The target is a gamma-glutamylcyclotransferase family protein from Pseudodesulfovibrio. The site on it is a hydrophobic patch formed by helical residues and bordered by polar and acidic loops.

Target sequence: MRKTSIRRGQRGVDVPQTRRSGGGGRQGGRHLVFVYGTLKRGFSNHFFLGRACFVGCGQTVERFALYVDEYPGVYPGEPVSRVQGEVYAVNEAMLARLDALEDHPTLYRREEVEVALDDGLVVKAWIYFYPHRGGRLVEGGEFRP

Starting sequence of the 88-residue minibinder: QDARAVRERFESIAAVFRAAERGEGDEESRRERRRIIREAQEIYEQYRRRLERDGSVSDEVAYDVAFRLTKLRRALMRVIREARRRQQ

On the target, Phe47, Phe48, Ala100 and Leu101 make up the patch, with Asp69, Glu70, Glu102 and Asp103 supplying negative charge nearby. The binder meets this surface with helices 1 and 3. All structures and binding outcomes here are computed rather than measured. Each mutant is made from the best design so far and compared with it, and substitutions are always in the binder.

With tryptophan in place of Phe67 and isoleucine in place of Arg74, the predicted grip on the target is far looser. In the starting helix 3, Phe67 rests against target Phe48, Ala100 and Leu101, while Arg74 lies on Tyr71, hydrogen-bonds to the Leu101 backbone and pairs with Glu102 and Asp103. The mutant cannot be placed reliably, and either the larger ring or the lost charge could be responsible.

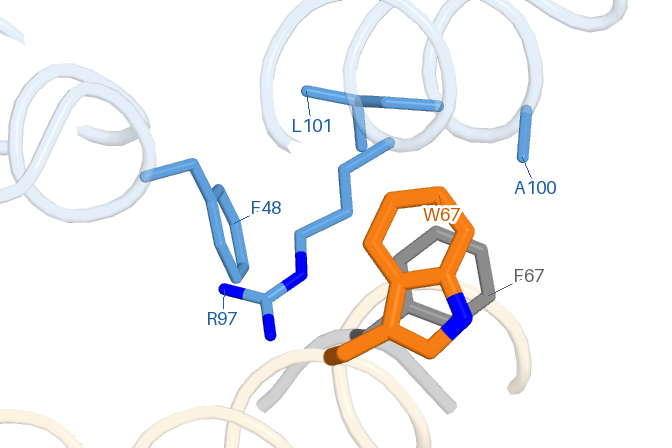
Tryptophan in place of Phe67, with the old side chain gray, the new one orange, and target Phe48, Arg97, Ala100 and Leu101 blue. Dashes in these pictures mark polar contacts in a single prediction; only those that persist from model to model count as bonds in the text.

Tyrosine in place of Arg9 and tryptophan in place of Glu60: a much worse predicted binder. From helix 1, Arg9 hydrogen-bonds to target Asn45 and the Ser44 backbone and leans on Phe48; from helix 3, Glu60 forms a salt bridge with target Arg97. Aromatic rings would struggle to reproduce these polar contacts, and no convincing complex emerges.

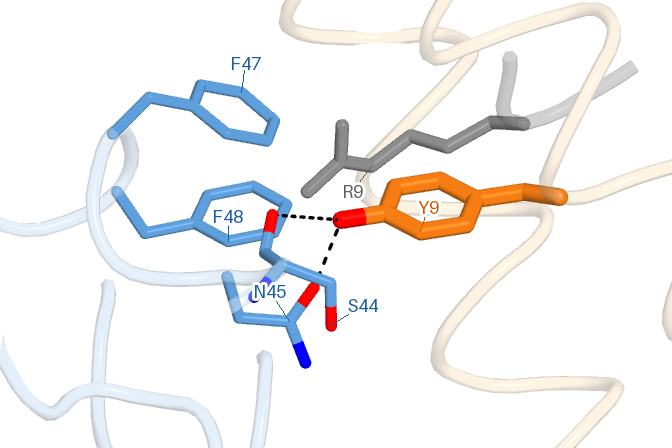
Tyrosine in place of Arg9, beside target Ser44, Asn45, Phe47 and Phe48.

Consider glutamate in place of Asp59 and lysine in place of Arg81. Predicted affinity is raised, and both are carried forward. Asp59, in a loop, has no lasting contact, whereas the longer glutamate just reaches target Arg51. In helix 3, Arg81 pairs with target Asp69 and Glu70, and lysine here keeps only the Asp69 bridge. These contacts do not readily explain the gain.

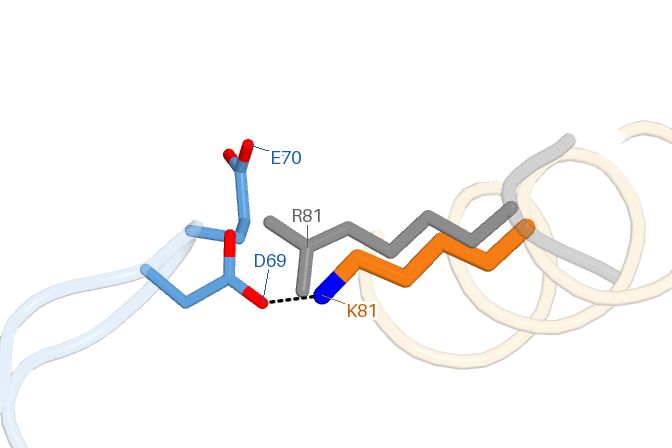
Lysine in place of Arg81, with target Asp69 and Glu70.

According to the structural model, serine in place of Arg9, glycine in place of Ala66 and valine in place of Met77 greatly decrease binding. In helix 3, Ala66 sits against target Phe47 and Phe48, and Met77 against Glu70. The mutant's position is uncertain, but serine is probably too short for arginine's hydrogen bonds, and glycine and valine may both weaken the helix.

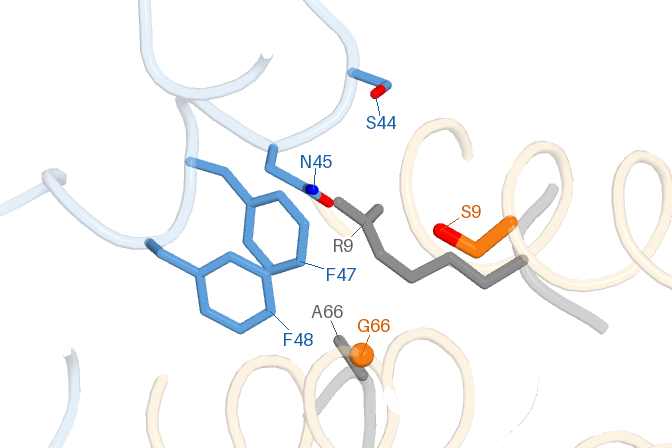
Serine in place of Arg9 and glycine in place of Ala66, near target Ser44, Asn45, Phe47 and Phe48.

With glycine in place of Ala5, glutamate in place of Phe67 and arginine in place of Lys71, the modelled interaction loses much of its strength. Ala5, in helix 1, touches target Phe47, and Lys71, in helix 3, engages target Asp103 and the Ala100 backbone. No dependable arrangement is found. Burying glutamate in the hydrophobic patch is a likely cost, though it is not tested alone.

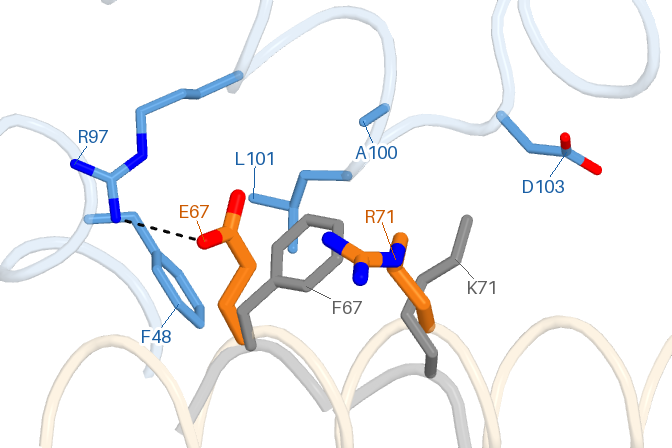
Glutamate in place of Phe67 and arginine in place of Lys71, with target Phe48, Ala100, Leu101 and Asp103.

The mutant with alanine in place of Arg9 and proline in place of Arg73 has a far looser predicted grip. Alanine cannot make the side-chain hydrogen bonds to target Ser44 and Asn45. Proline gives up Arg73's salt bridge to target Glu70 and hydrogen bond to Tyr71, and may kink helix 3. The new contacts cannot be assigned with confidence.

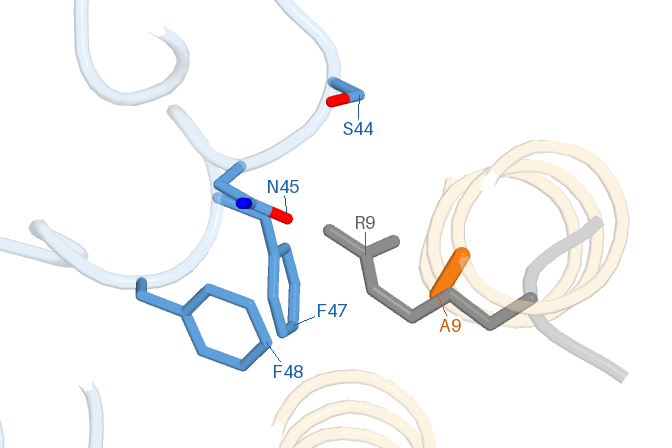
Alanine in place of Arg9, near target Ser44, Asn45, Phe47 and Phe48.

Asparagine in place of Gln1, phenylalanine in place of Ala5 and isoleucine in place of Phe67: a far better predicted binder, which becomes the best design so far. Position 1 makes no steady contact either way. Phe5 covers target Phe47 and Phe48, where alanine reached only Phe47, and Ile67 keeps the old ring's partners, Phe48, Ala100 and Leu101. Nearby, the binder's Arg9 comes off Phe48, Tyr63 loses its hydrogen bond to that residue's backbone, and Ala66 leaves Phe47, while farther along Lys81 settles against target Glu70. A better hydrophobic fit at positions 5 and 67 plausibly outweighs the losses, though the credit cannot be divided.

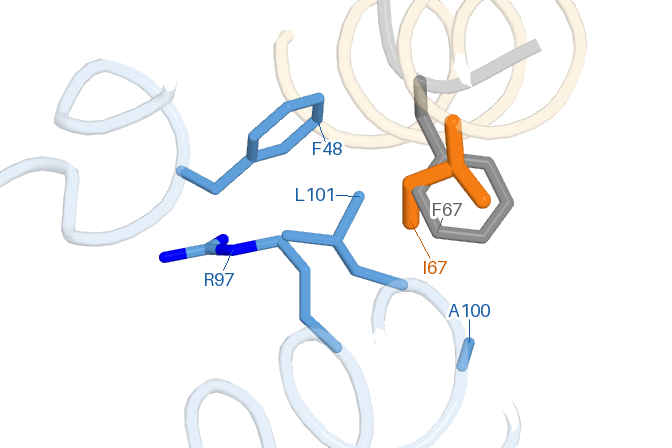
Isoleucine in place of Phe67, among target Phe48, Arg97, Ala100 and Leu101.

Consider glutamate in place of Ala66 and alanine in place of Ile67. Computed affinity is sharply lowered, with no well-defined complex. Both original residues lie against target Phe48, and Ile67 also covers Ala100 and Leu101. The pair probably puts a charge against an aromatic face while stripping away the packing next to it.

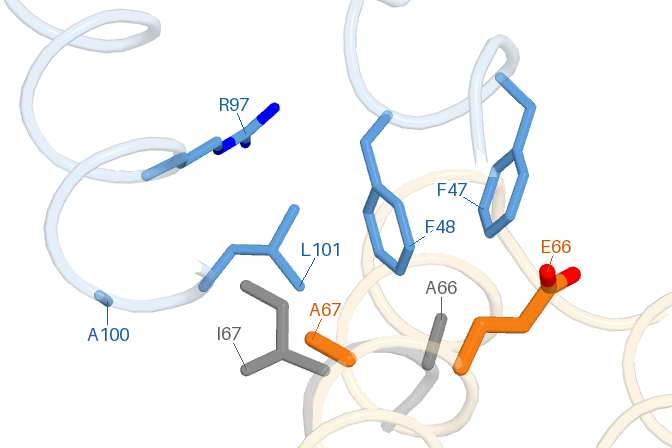
Alanine in place of Ile67 and glutamate in place of Ala66, with target Phe47, Phe48, Ala100 and Leu101.

According to the model, lysine in place of Arg9 with glutamate in place of Ala66 greatly decreases binding. Ile67 is intact this time, yet the binder still finds no reliable seat. Glutamate may again be unwelcome beside target Phe48, and lysine's amine may not span Ser44 and Asn45 as arginine's broad guanidinium can.

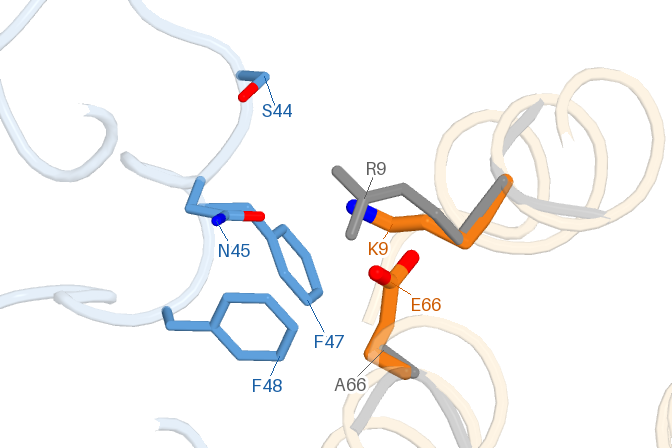
Lysine in place of Arg9 and glutamate in place of Ala66, laid onto the earlier design's pose beside target Ser44, Asn45, Phe47 and Phe48.

With asparagine in place of Phe5 and aspartate in place of Ala66, the predicted interaction is far weaker. Phe5 and Ala66 approach target Phe48 from different helices, and Phe5 also covers Phe47. The mutant's geometry is unresolved, but polar groups here would presumably shed water and get little back from the rings.

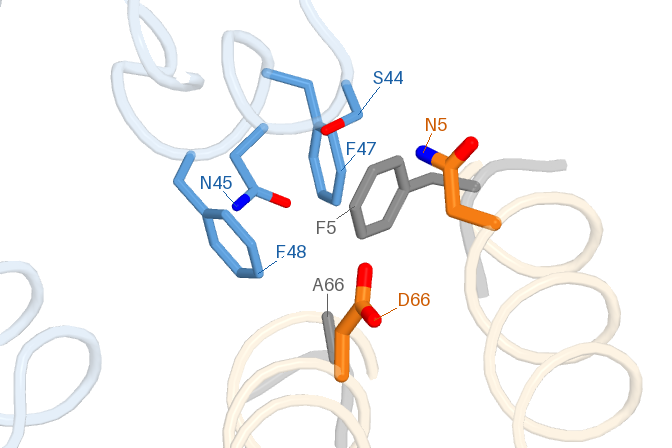
Asparagine in place of Phe5 and aspartate in place of Ala66, near target Ser44, Asn45, Phe47 and Phe48.

Tryptophan in place of Tyr63 and lysine in place of Thr70 leave the modelled grip much looser. Along helix 3, Tyr63 fits against target Phe47, Phe48 and Arg97, and Thr70 against Leu101. There is no trustworthy complex to inspect; the indole may be too bulky, or lysine too long and charged for a spot beside leucine.

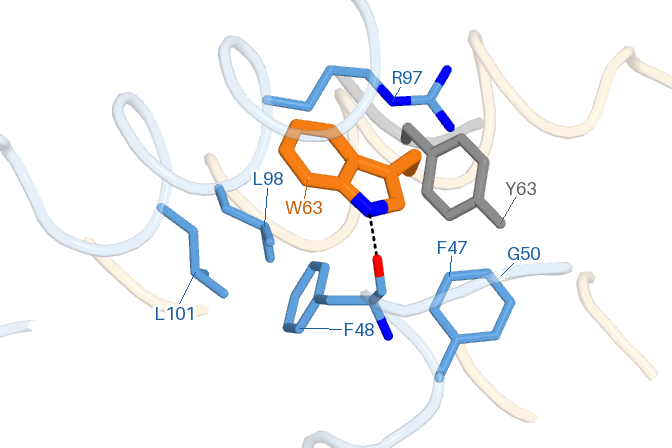
Tryptophan in place of Tyr63, with target Phe47, Phe48, Arg97 and Leu101.

Glutamine in place of Phe5, tyrosine in place of Ala66 and lysine in place of Arg74: a far worse binder in the prediction, with no clear placement. Glutamine removes the ring lying on target Phe47 and Phe48, and tyrosine may crowd Phe48 where a methyl group fitted. Lysine may also fail to match Arg74's hold on target Tyr71 and the Leu101 backbone.

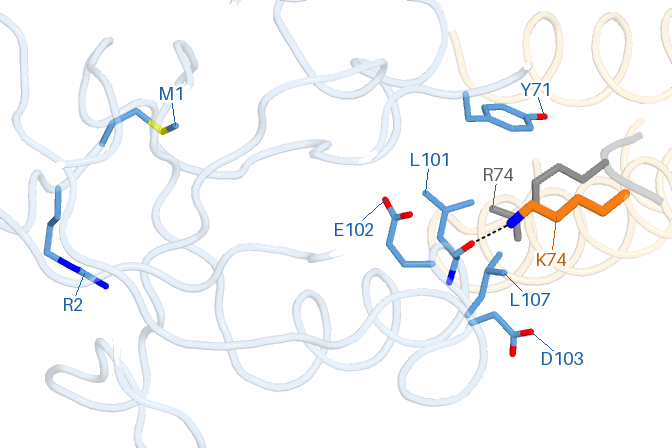
Lysine in place of Arg74, with target Tyr71, Leu101, Glu102, Asp103 and Leu107.

Consider lysine in place of Tyr63 and isoleucine in place of Lys71. Expected affinity falls steeply, and the binding geometry becomes uncertain. Lysine at 63 would trade aromatic packing for a positive charge near target Arg97. Isoleucine at 71 can supply neither the salt bridge to target Asp103 nor the side-chain hydrogen bond to the Ala100 backbone.

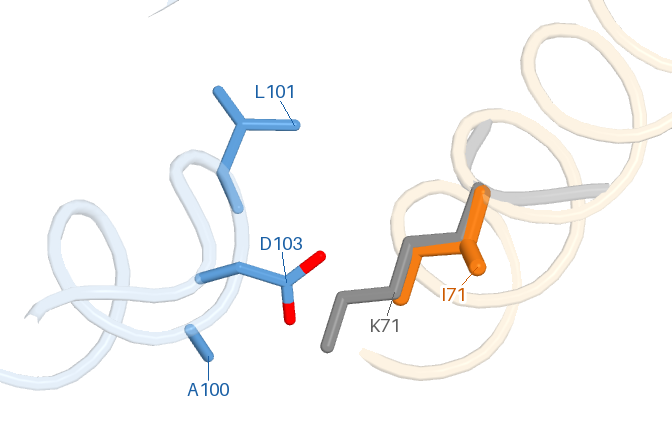
Isoleucine in place of Lys71, laid onto the earlier design's pose beside target Ala100, Leu101 and Asp103.

According to the structural model, histidine in place of Arg74 with glutamine in place of Lys81 decreases binding. His74 still lies on target Tyr71 but lacks the hydrogen bond to the Leu101 backbone. Lys81 by now packs and pairs with target Asp69 and Glu70, whereas glutamine only grazes Glu70. Less positive charge along this acidic edge is a reasonable explanation.

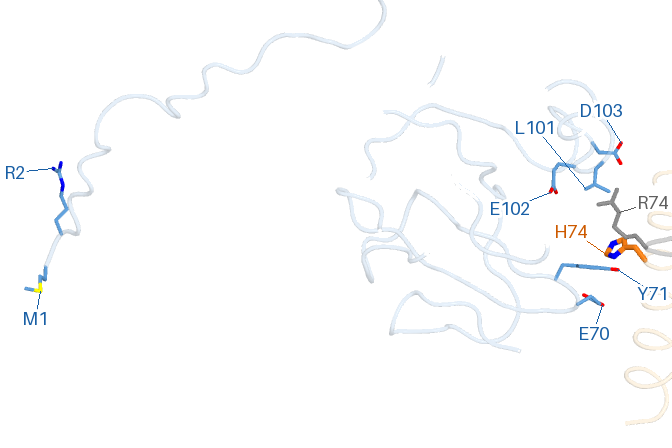
Histidine in place of Arg74, with target Glu70, Tyr71, Leu101, Glu102 and Asp103.

With tyrosine in place of Phe5, methionine in place of Tyr63 and phenylalanine in place of Ile67, the computed interaction loses a great deal of strength. Tyr5 keeps target Phe47 and adds a hydrogen bond to the Ser44 backbone, Met63 keeps Phe47 and Arg97, and Phe67 has the same partners as isoleucine. However, positions 5 and 63 both let go of target Phe48, which suggests that enclosing this ring matters more than the added hydrogen bond.

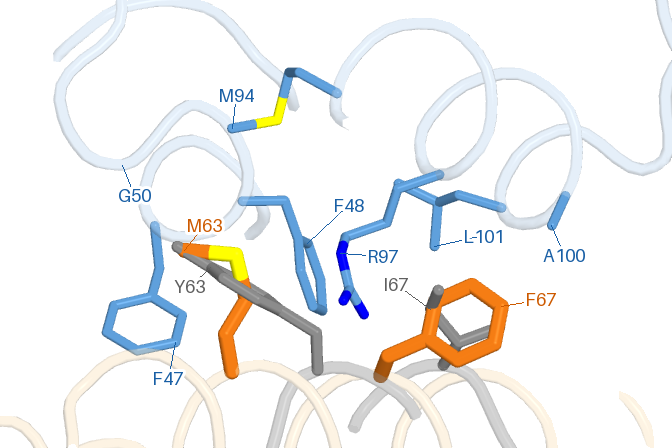
Methionine in place of Tyr63 and phenylalanine in place of Ile67, among target Phe47, Phe48, Arg97, Ala100 and Leu101.

The mutant with phenylalanine in place of Tyr63 and leucine in place of Arg74 has a much looser predicted grip. Phe63 retains target Phe47, Phe48 and Arg97. Leu74 lies against target Glu70 and Tyr71 but cannot hydrogen-bond to Leu101, and the binder's Lys81 no longer packs against Glu70. The contact changes point toward position 74, although a role for the tyrosine hydroxyl is not excluded.

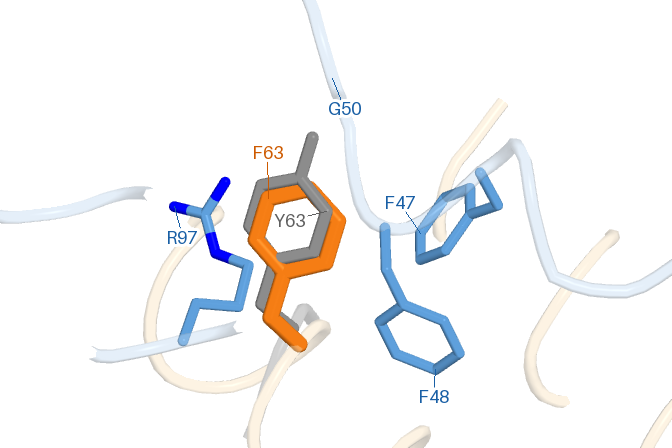
Phenylalanine in place of Tyr63, beside target Phe47, Phe48, Gly50 and Arg97.

Phenylalanine in place of Ile67 and asparagine in place of Lys81: a far worse predicted binder. Phe67 holds target Ala100 and Leu101 but misses Phe48, and Asn81 merely brushes Glu70, without lysine's salt bridges. The binder's Tyr63 also leaves target Phe47, and Thr70 leaves Leu101. New contacts from Tyr63 to the target's Phe48 backbone, Ala66 to Phe47 and Arg74 to Glu102 apparently do not compensate.

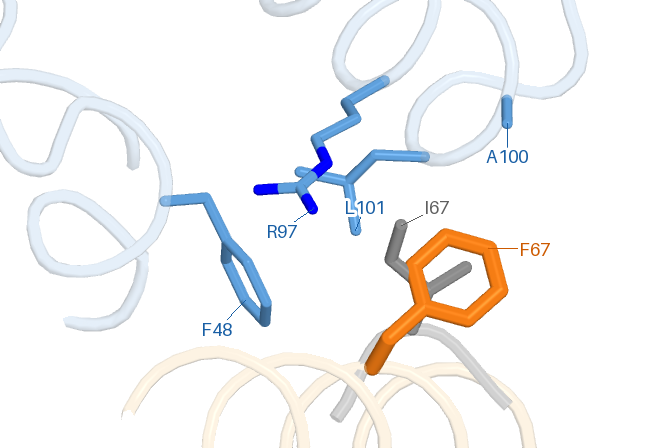
Phenylalanine in place of Ile67, with target Phe48, Arg97, Ala100 and Leu101.

Consider alanine in place of Asp2 and glutamate in place of Arg73. Predicted affinity is raised, and both substitutions are kept. In helix 1, Asp2 hardly reaches target Phe47, whereas alanine packs against it, plausibly because a methyl group suits the ring better than a carboxylate. Position 73 only skims target Tyr71 before and after, but the binder's Met77 now rests on that ring. Either substitution could contribute.

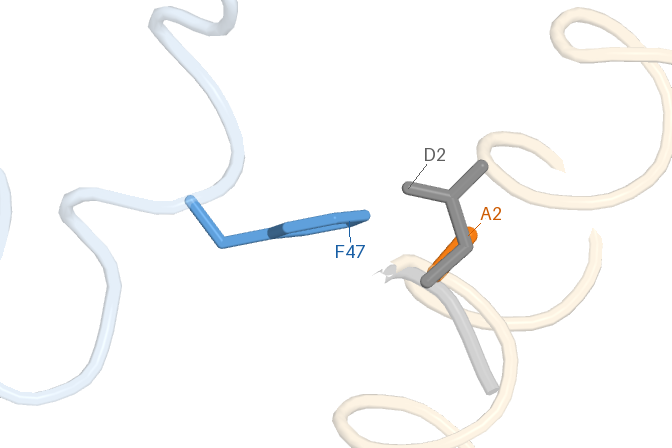
Alanine in place of Asp2, beside target Phe47.

This mutant is the best design overall, with a confidently modelled interface and far better predicted binding than the start. It carries Asn1, Ala2, Phe5, Glu59, Ile67, Glu73 and Lys81.

Final sequence: NAARFVRERFESIAAVFRAAERGEGDEESRRERRRIIREAQEIYEQYRRRLERDGSVSEEVAYDVAIRLTKLERALMRVIKEARRRQQ

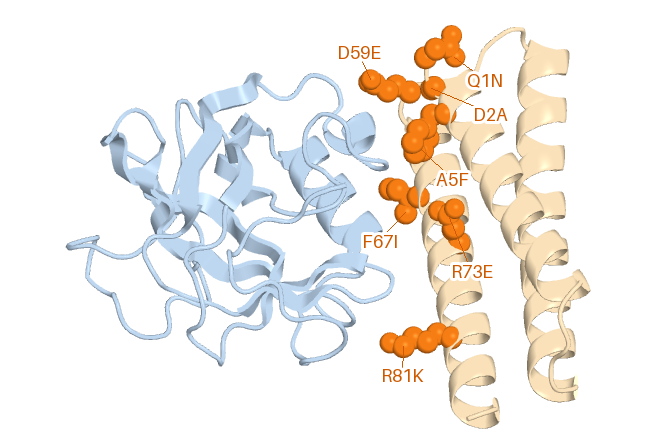
The final complex, with the target pale blue, the binder pale orange and the side chains that differ from the start as orange spheres.

Since every mutant combines substitutions, the preferences at single positions are inferences. The predictions favor a close hydrophobic fit around target Phe47, Phe48, Ala100 and Leu101. On the binder, that means phenylalanine at 5, tyrosine at 63 and isoleucine at 67, with small residues filling in: alanine at 2 and 66, and threonine at 70.

Around this core they favor long, positively charged side chains: Arg9 for target Ser44 and Asn45, Lys71 for Ala100 and Asp103, Arg74 for Tyr71, Leu101 and Asp103, and Lys81 for Asp69 and Glu70. The binder's Met77 adds packing on target Glu70 and Tyr71, while position 73, barely engaged, accepts a negative charge. The changes to avoid, by these predictions, are charged or bulky residues at 66, charges at 63, 67 or 70, more polar replacements for Phe5, helix breakers within helix 3, and loss of the hydrogen bonds and salt bridges from 9, 71, 74 and 81.